The target is the bacterial phosphate regulon transcriptional regulatory protein PhoB.

Target sequence: MIVWGDLMINLGNYEVSIRGESIDLTLKEYELLKYLAMHRSRVFTRDDLLTAVWGYNYFGGPRTVDVHVRRLRMKIERHGVKIITTVRGVGYKFGE

Starting nanobody, numbered sequentially along the chain: QVKLEESGGGSVQAGGSLRLSCAASGHIGSLYNMGWFRQVPGKEREGVARISSIDGGTWYADSVRDRFTISQDNAKNTVYLQMNSLKLEDTAIYYCTLEDLDRGPHESDEPVWGQGTQVTVSS

Modelled complex:
């Protein structure tokens, strides 16, 4: 279980909630959020995240990561919880 | 449930061209990968070409690079495989596949497969 303000991420059952309200994530959105949250304070490049979440042989480009980050922000940050920070020129990290 | 309908297979002389089509229908997310595998009877399936709905990125097997082109019409959830300069060794059953990147965590992660379409290249 990861707790970040009002956000709760269940590491065992793929459930994510804010103040008890379930947030529907796709599998890859969940896996990306989980990976970032498990490695708080680390900044990951898009290529790092692509490999960690989509796999070593994934043929898509780093824009795949950007699309999923945007979707996560749309689904979660509208509830007042900052979950992902863009580090310009580098990539993404969890939190503020 | 997603269904794939392949078309465009057939017989052609070596050096010729064919264009395969695969239309996906049913409950499809907005993010997916589609592609083509092929199988010669008695051998394992091998990947041929893949395309991402996210950024249009493509992948090709070395054996078909520069001869085959995959493309997509996302408005129709359809992918195409243009096969040029066909060789005898391209003879196989070609299967369309779809990997739904919008599936939920409790849904199957297995790709959807089409029924296959025969491509036969003769001398």
């Amino acid at each position: 279980m990861i707790v970040w303000g009002d956000l709760m991420i269940n590491l065992g059952n793929y459930e994510v909630s804010i103040r008890g309200e379930s947030i529907d994530l796709t599998l890859k959105e969940y896996e990306l959020l989980k990976y970032l949250a498990m490695h708080r304070s680390r900044v990951f490049t898009r290529d790092d995240l692509l490999t960690a979440v989509w796999g070593y042989n994934y043929f898509g480009g780093p824009r795949t990561v950007d699309v999923h980050v945007r979707r996560l922000r749309m689904k979660i940050e509208r509830h007042g919880v900052k979950i992902i920070t863009t580090v310009r020129g580098v990539g993404y990290k969890f939190g503020e | 449930q997603v269904k794939l309908e392949e078309s465009g297979g057939g017989s052609v002389q070596a050096g010729g061209s064919l264009r395969l089509s695969c239309a996906a229908s049913g409950h499809i997310g907005s993010l997916y990968n589609m592609g083509w595998f092929r199988q010669v009877p008695g051998k394992e399936r091998e990947g041929v070409a893949r395309i991402s709905s996210i950024d249009g990125g493509t992948w090709y097997a070395d054996s078909v690079r520069d001869r085959f082109t995959i493309s997509q019409d996302n408005a129709k959830n359809t992918v195409y495989l243009q096969m040029n300069s066909l060789k005898l060794e391209d003879t196989a059953i070609y299967y369309c596949t779809l990997e739904d990147l919008d599936r939920g965590p409790h849904e199957s992660d297995e790709p959807v497969w089409g029924q296959g379409t025969q491509v036969t290249v003769s001398s």

Every structure here is computed, as is every verdict on whether an edit strengthens, weakens or maintains binding; nothing is measured.

We begin with two edits to the nanobody, R to S at position 50 in CDR2 and R to K at position 103 in CDR3. Predicted affinity is lower. In the starting design, R50 rests against the target's F59, and R103 makes a backbone hydrogen bond with the target's L27. The variant cannot be placed reliably, so we cannot tell which contact suffers.

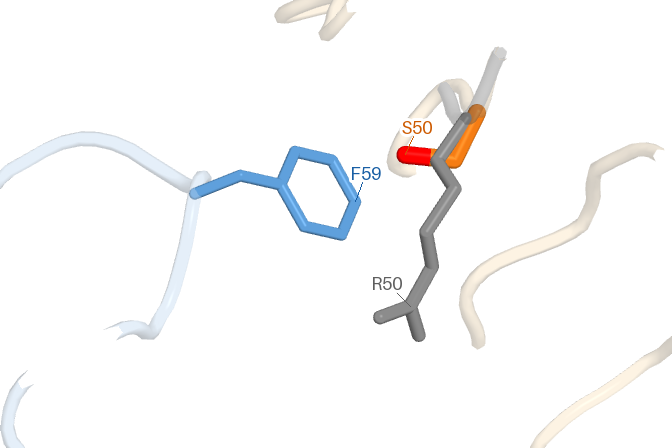
R to S at position 50, overlaid on the earlier pose near target F59, with the old side chain gray, the new one orange and target residues blue. Dashes in these pictures mark polar contacts in a single prediction; the description keeps to bonds found in a majority of the models.

Variant 2 combines N to T at position 33, in CDR1, with R to S at position 50. It underperforms in silico. Both original side chains touch the target's F59, so changing them together may leave that ring poorly supported, though the new binding mode is uncertain. The starting design remains the incumbent.

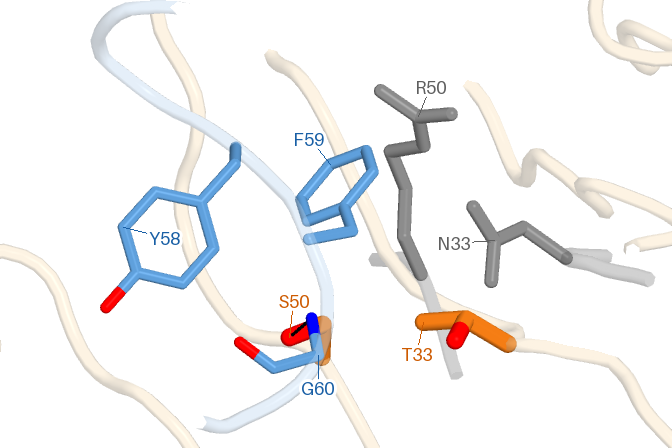
N to T at position 33 and R to S at position 50, with target Y58, F59 and G60.

Next come S to E at position 30, in CDR1, and H to T at position 106, in CDR3. The pair is predicted to be deleterious. The incumbent's S30 hydrogen-bonds to target R71, and its H106 lies against target Y14. Glutamate might seem a natural partner for arginine, but without a trustworthy pose there is no evidence that they meet.

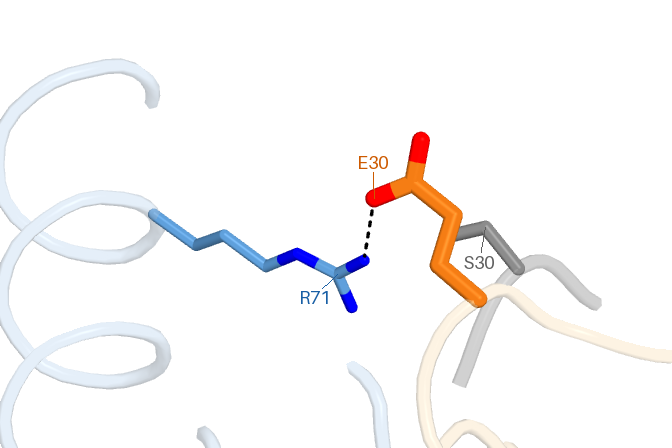
S to E at position 30, with target R71.

With I to V at position 54 and P to L at position 105, the modelled interface deteriorates. The incumbent's I54 contacts target R63 and T64, while its P105 nestles among target Y14, T26 and L27. Valine has less reach and leucine lacks proline's rigidity; either could matter, but the variant's placement is unresolved.

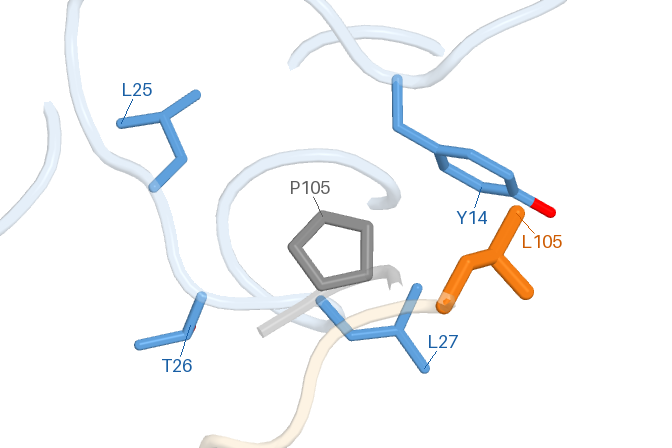
P to L at position 105, overlaid on the earlier pose, with target Y14, L25, T26 and L27.

Variant 5 takes N to T at position 33 and S to A at position 52, in CDR2. It outperforms the incumbent in silico and replaces it. Both new side chains keep contact with target F59, and their methyl groups plausibly suit an aromatic ring. Elsewhere, the binder's D55 and L101 reach target G60 and Y58 respectively, while its L31 loses V67 and its I54 loses T64. Neither edit can take the credit alone.

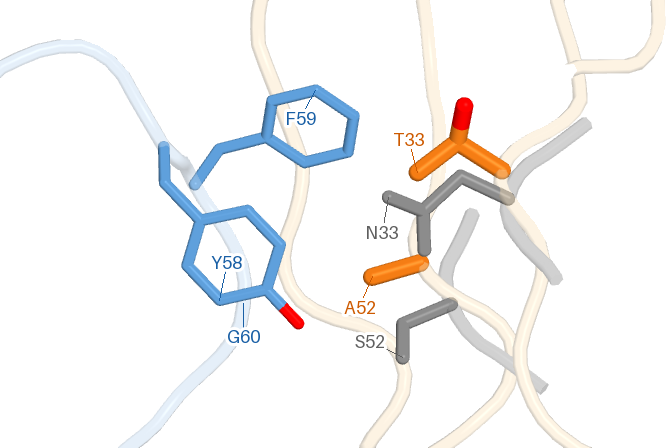
S to A at position 52 and N to T at position 33, with target Y58, F59 and G60.

On that background we make R to S at position 50 and E to Y at position 99, in CDR3. Predicted affinity is higher, and both edits carry forward. Where R50 leaned on target F59, serine hydrogen-bonds to that residue's backbone. E99 had no consistent partner, whereas tyrosine settles against target Y58.

The neighbours adjust too. The binder's T33 moves from F59 to Y58, its D55 forms a salt bridge with R63, and its D109 meets L27, while its A52 leaves F59 and its S30 loses the bond to R71. Serine 50 also appeared in two variants that underperformed, so its value probably depends on the residues around it.

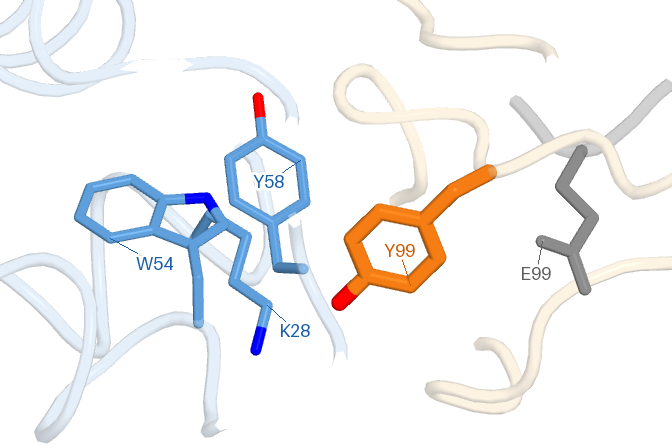
E to Y at position 99, with target K28, W54 and Y58.

Now consider S to K at position 50 with P to W at position 105. The modelled interface deteriorates sharply, and no dependable pose emerges. Lysine removes the hydroxyl available to the backbone of target F59, and tryptophan puts a bulky ring where proline meets target Y14 and L27. Crowding at either site is plausible.

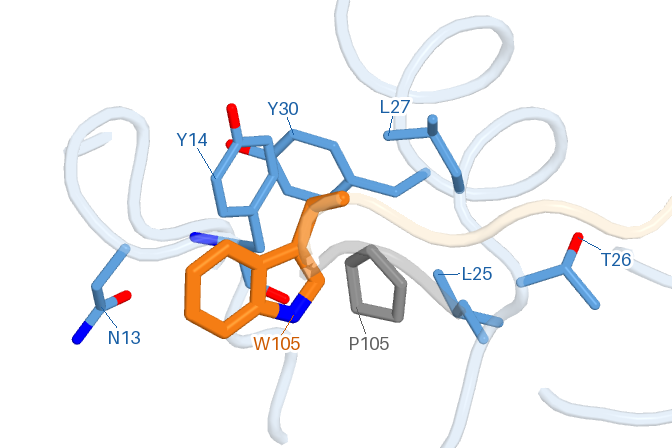
P to W at position 105, overlaid on the earlier pose, with target N13, Y14, L25, T26, L27 and Y30.

Variant 8 introduces D to W at position 55, in CDR2, and R to Y at position 103. These edits are expected to reduce affinity greatly. Tryptophan cannot reproduce the salt bridge from D55 to target R63. Tyrosine could in principle keep the backbone bond to target L27, but the complex is too uncertain to say.

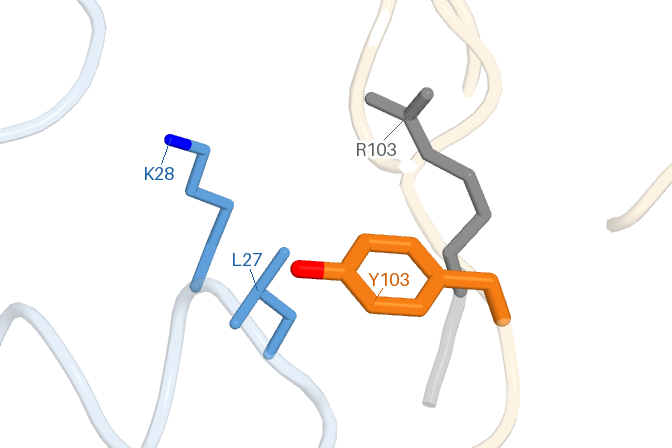
R to Y at position 103, overlaid on the earlier pose, with target L27 and K28.

We then try Y to E at position 99 and R to P at position 103. Predicted affinity is much lower. The reversion removes the ring that meets target Y58. Proline restricts the backbone and has no amide hydrogen, which could disturb the pairing with target L27. Lacking a reliable pose, we can only infer these causes.

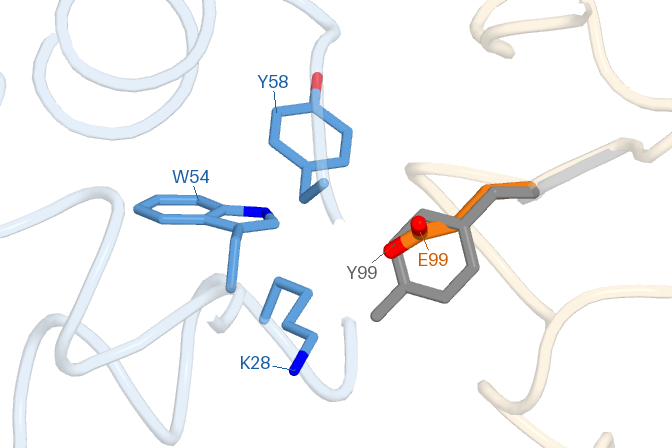
Y to E at position 99, overlaid on the earlier pose, with target K28, W54 and Y58.

Variant 10, with T to I at position 33 and D to S at position 109 in CDR3, underperforms by a wide margin in silico. The incumbent's T33 touches target Y58. Its D109 touches target L27 and forms a salt bridge with K28, despite sitting near the like-charged E31. Losing that bridge or enlarging residue 33 might explain the result, but the new geometry is unclear.

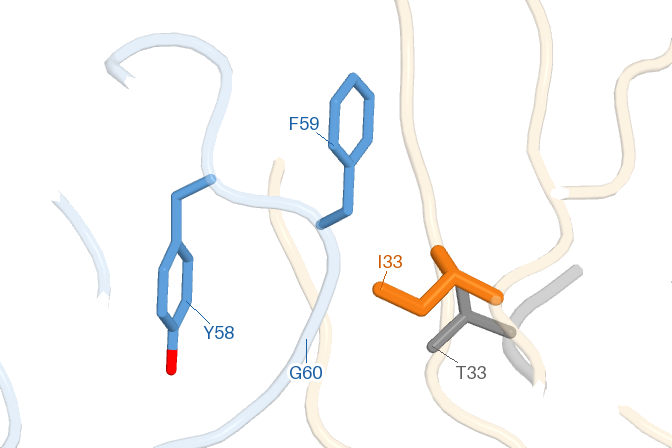
T to I at position 33, with target Y58, F59 and G60.

Pairing T to D at position 33 with H to K at position 106 is predicted to be strongly deleterious. Both original residues lie against target tyrosines, Y58 and Y14 respectively. Charged replacements may be costly to shield from water there, although no credible pose is available to check this.

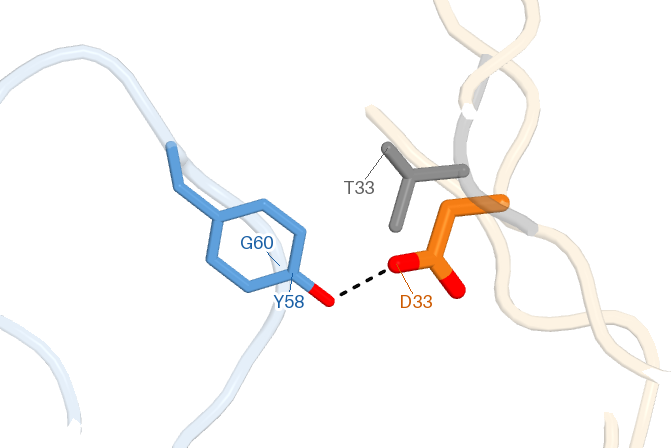
T to D at position 33, with target Y58 and G60.

Variant 12 makes two CDR2 edits, A to T at position 52 and W to A at position 59. The modelled interface improves, giving us a new incumbent. The binder's residue 52, which only grazed target G60, now grazes Y58 and T64. At binder position 59, alanine keeps tryptophan's contact with target F59 and adds G60.

Removing bulk may let the surfaces settle closer. The binder's T33 gains a hydrogen bond to Y58, its S50 rests against F59, and its L101 reaches H68, though its I54 loses contact with V67. The two edits' contributions cannot be separated.

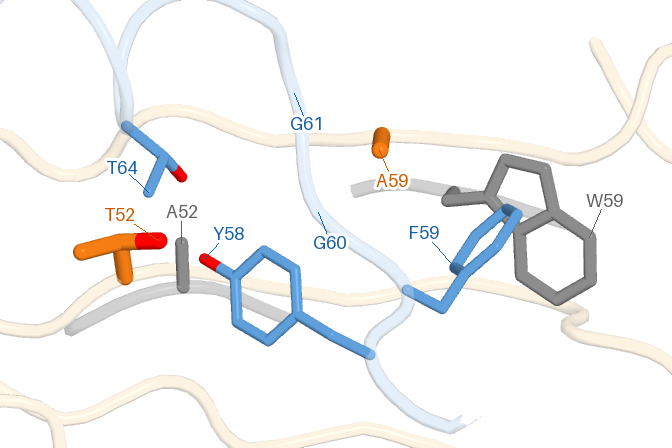
W to A at position 59 and A to T at position 52, with target Y58, F59, G60, G61 and T64.

From here, A to H at position 59 and Y to K at position 99 are expected to reduce affinity substantially. Histidine keeps target F59 and G60 and even adds G61, so touching more residues is no guarantee. Lysine still meets target Y58 but loses tyrosine's contact with K28, perhaps because the two positive charges repel.

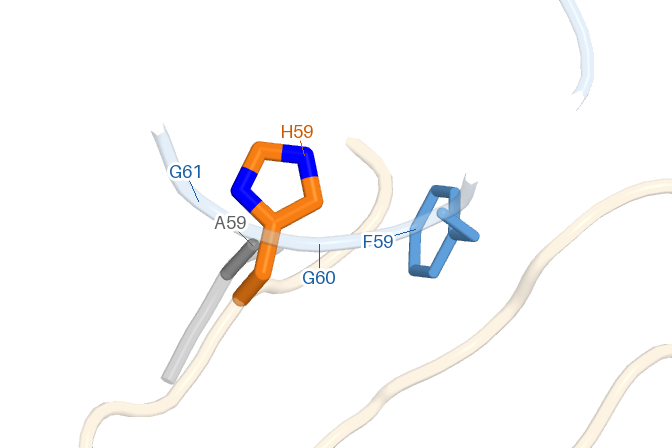
A to H at position 59, with target F59, G60 and G61.

The next variant carries D to I at position 102, in CDR3, and D to R at position 109. It underperforms heavily in silico and has no well-defined pose. The incumbent's aspartates form salt bridges with target R71 and K28 respectively, and neither replacement can. Arginine might pair with target E31, but would also bring positive charge near K28.

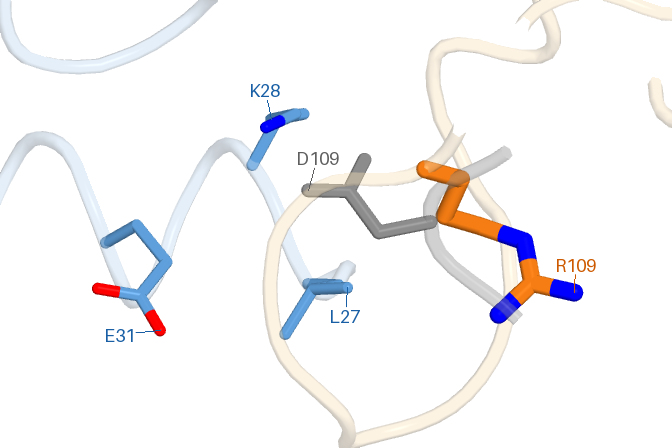
D to R at position 109, with target L27, K28 and E31.

For Y to D at position 99 with D to L at position 109, predicted affinity is lower. Aspartate 99 keeps target Y58 but not K28. Leucine 109 keeps target L27 and removes the like-charge encounter with E31, yet gives up the salt bridge to K28. The binder's L101 and P111 also lose Y58 and N57 respectively. Relieving the repulsion apparently does not cover these losses.

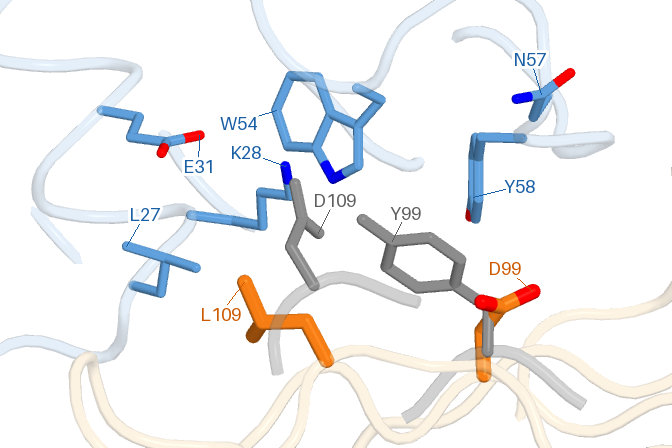
Y to D at position 99 and D to L at position 109, with target L27, K28, E31, W54, N57 and Y58.

Variant 16 combines Y to E at position 99 with D to E at position 102. The modelled interface deteriorates markedly. Glutamate 102 preserves the salt bridge to target R71, while glutamate 99 keeps Y58 but loses K28 despite its opposite charge. The binder's P105 loses T26, its P111 loses N57, and its D109 no longer sits close to E31. The missing ring, the longer acid at 102, or both may be shifting CDR3.

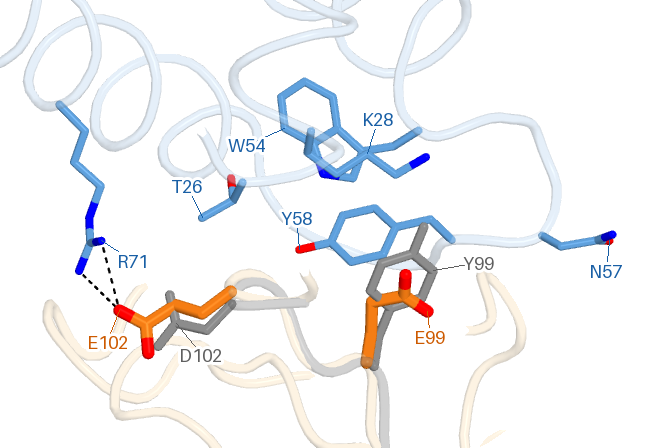
Y to E at position 99 and D to E at position 102, with target T26, K28, W54, N57, Y58 and R71.

The best design overall is therefore variant 12, carrying T33, S50, T52, A59 and Y99. Its interface is confidently modelled, and its predicted affinity is far higher than the starting design's.

Final sequence: QVKLEESGGGSVQAGGSLRLSCAASGHIGSLYTMGWFRQVPGKEREGVASITSIDGGTAYADSVRDRFTISQDNAKNTVYLQMNSLKLEDTAIYYCTLYDLDRGPHESDEPVWGQGTQVTVSS

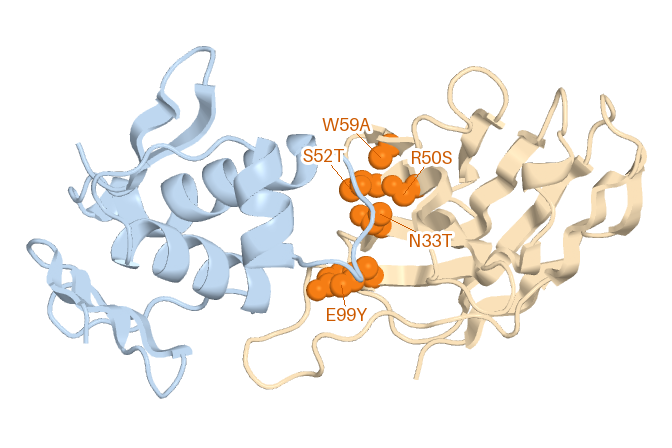
The whole final complex, with the target pale blue, the binder pale orange and side chains that differ from the start as orange spheres.

So what does PhoB want from a binder? The predictions favor compact residues around its Y58–G60 loop, supported by larger hydrophobic ones. In the nanobody, T33 hydrogen-bonds to Y58, S50 bonds to the backbone of F59, and A59 fits against F59 and G60. The binder's framework F37 also meets F59, its Y99 spans Y58 and K28, and its L101 spans Y58 and H68.

On the target's helices, the predictions favor aspartates at binder positions 102 and 109, facing R71 and K28, with the binder's L31 against V67 and R71. They also favor keeping the backbone bond from binder R103 to L27, and the rings of binder P105 and H106 against Y14.

They disfavor variants that put a charge in place of tyrosine 99, remove the acid at 109, or add bulk at 105 or at the compact positions 33, 50 and 59. Since every edit came with a partner, these preferences are best read as predictions about combinations.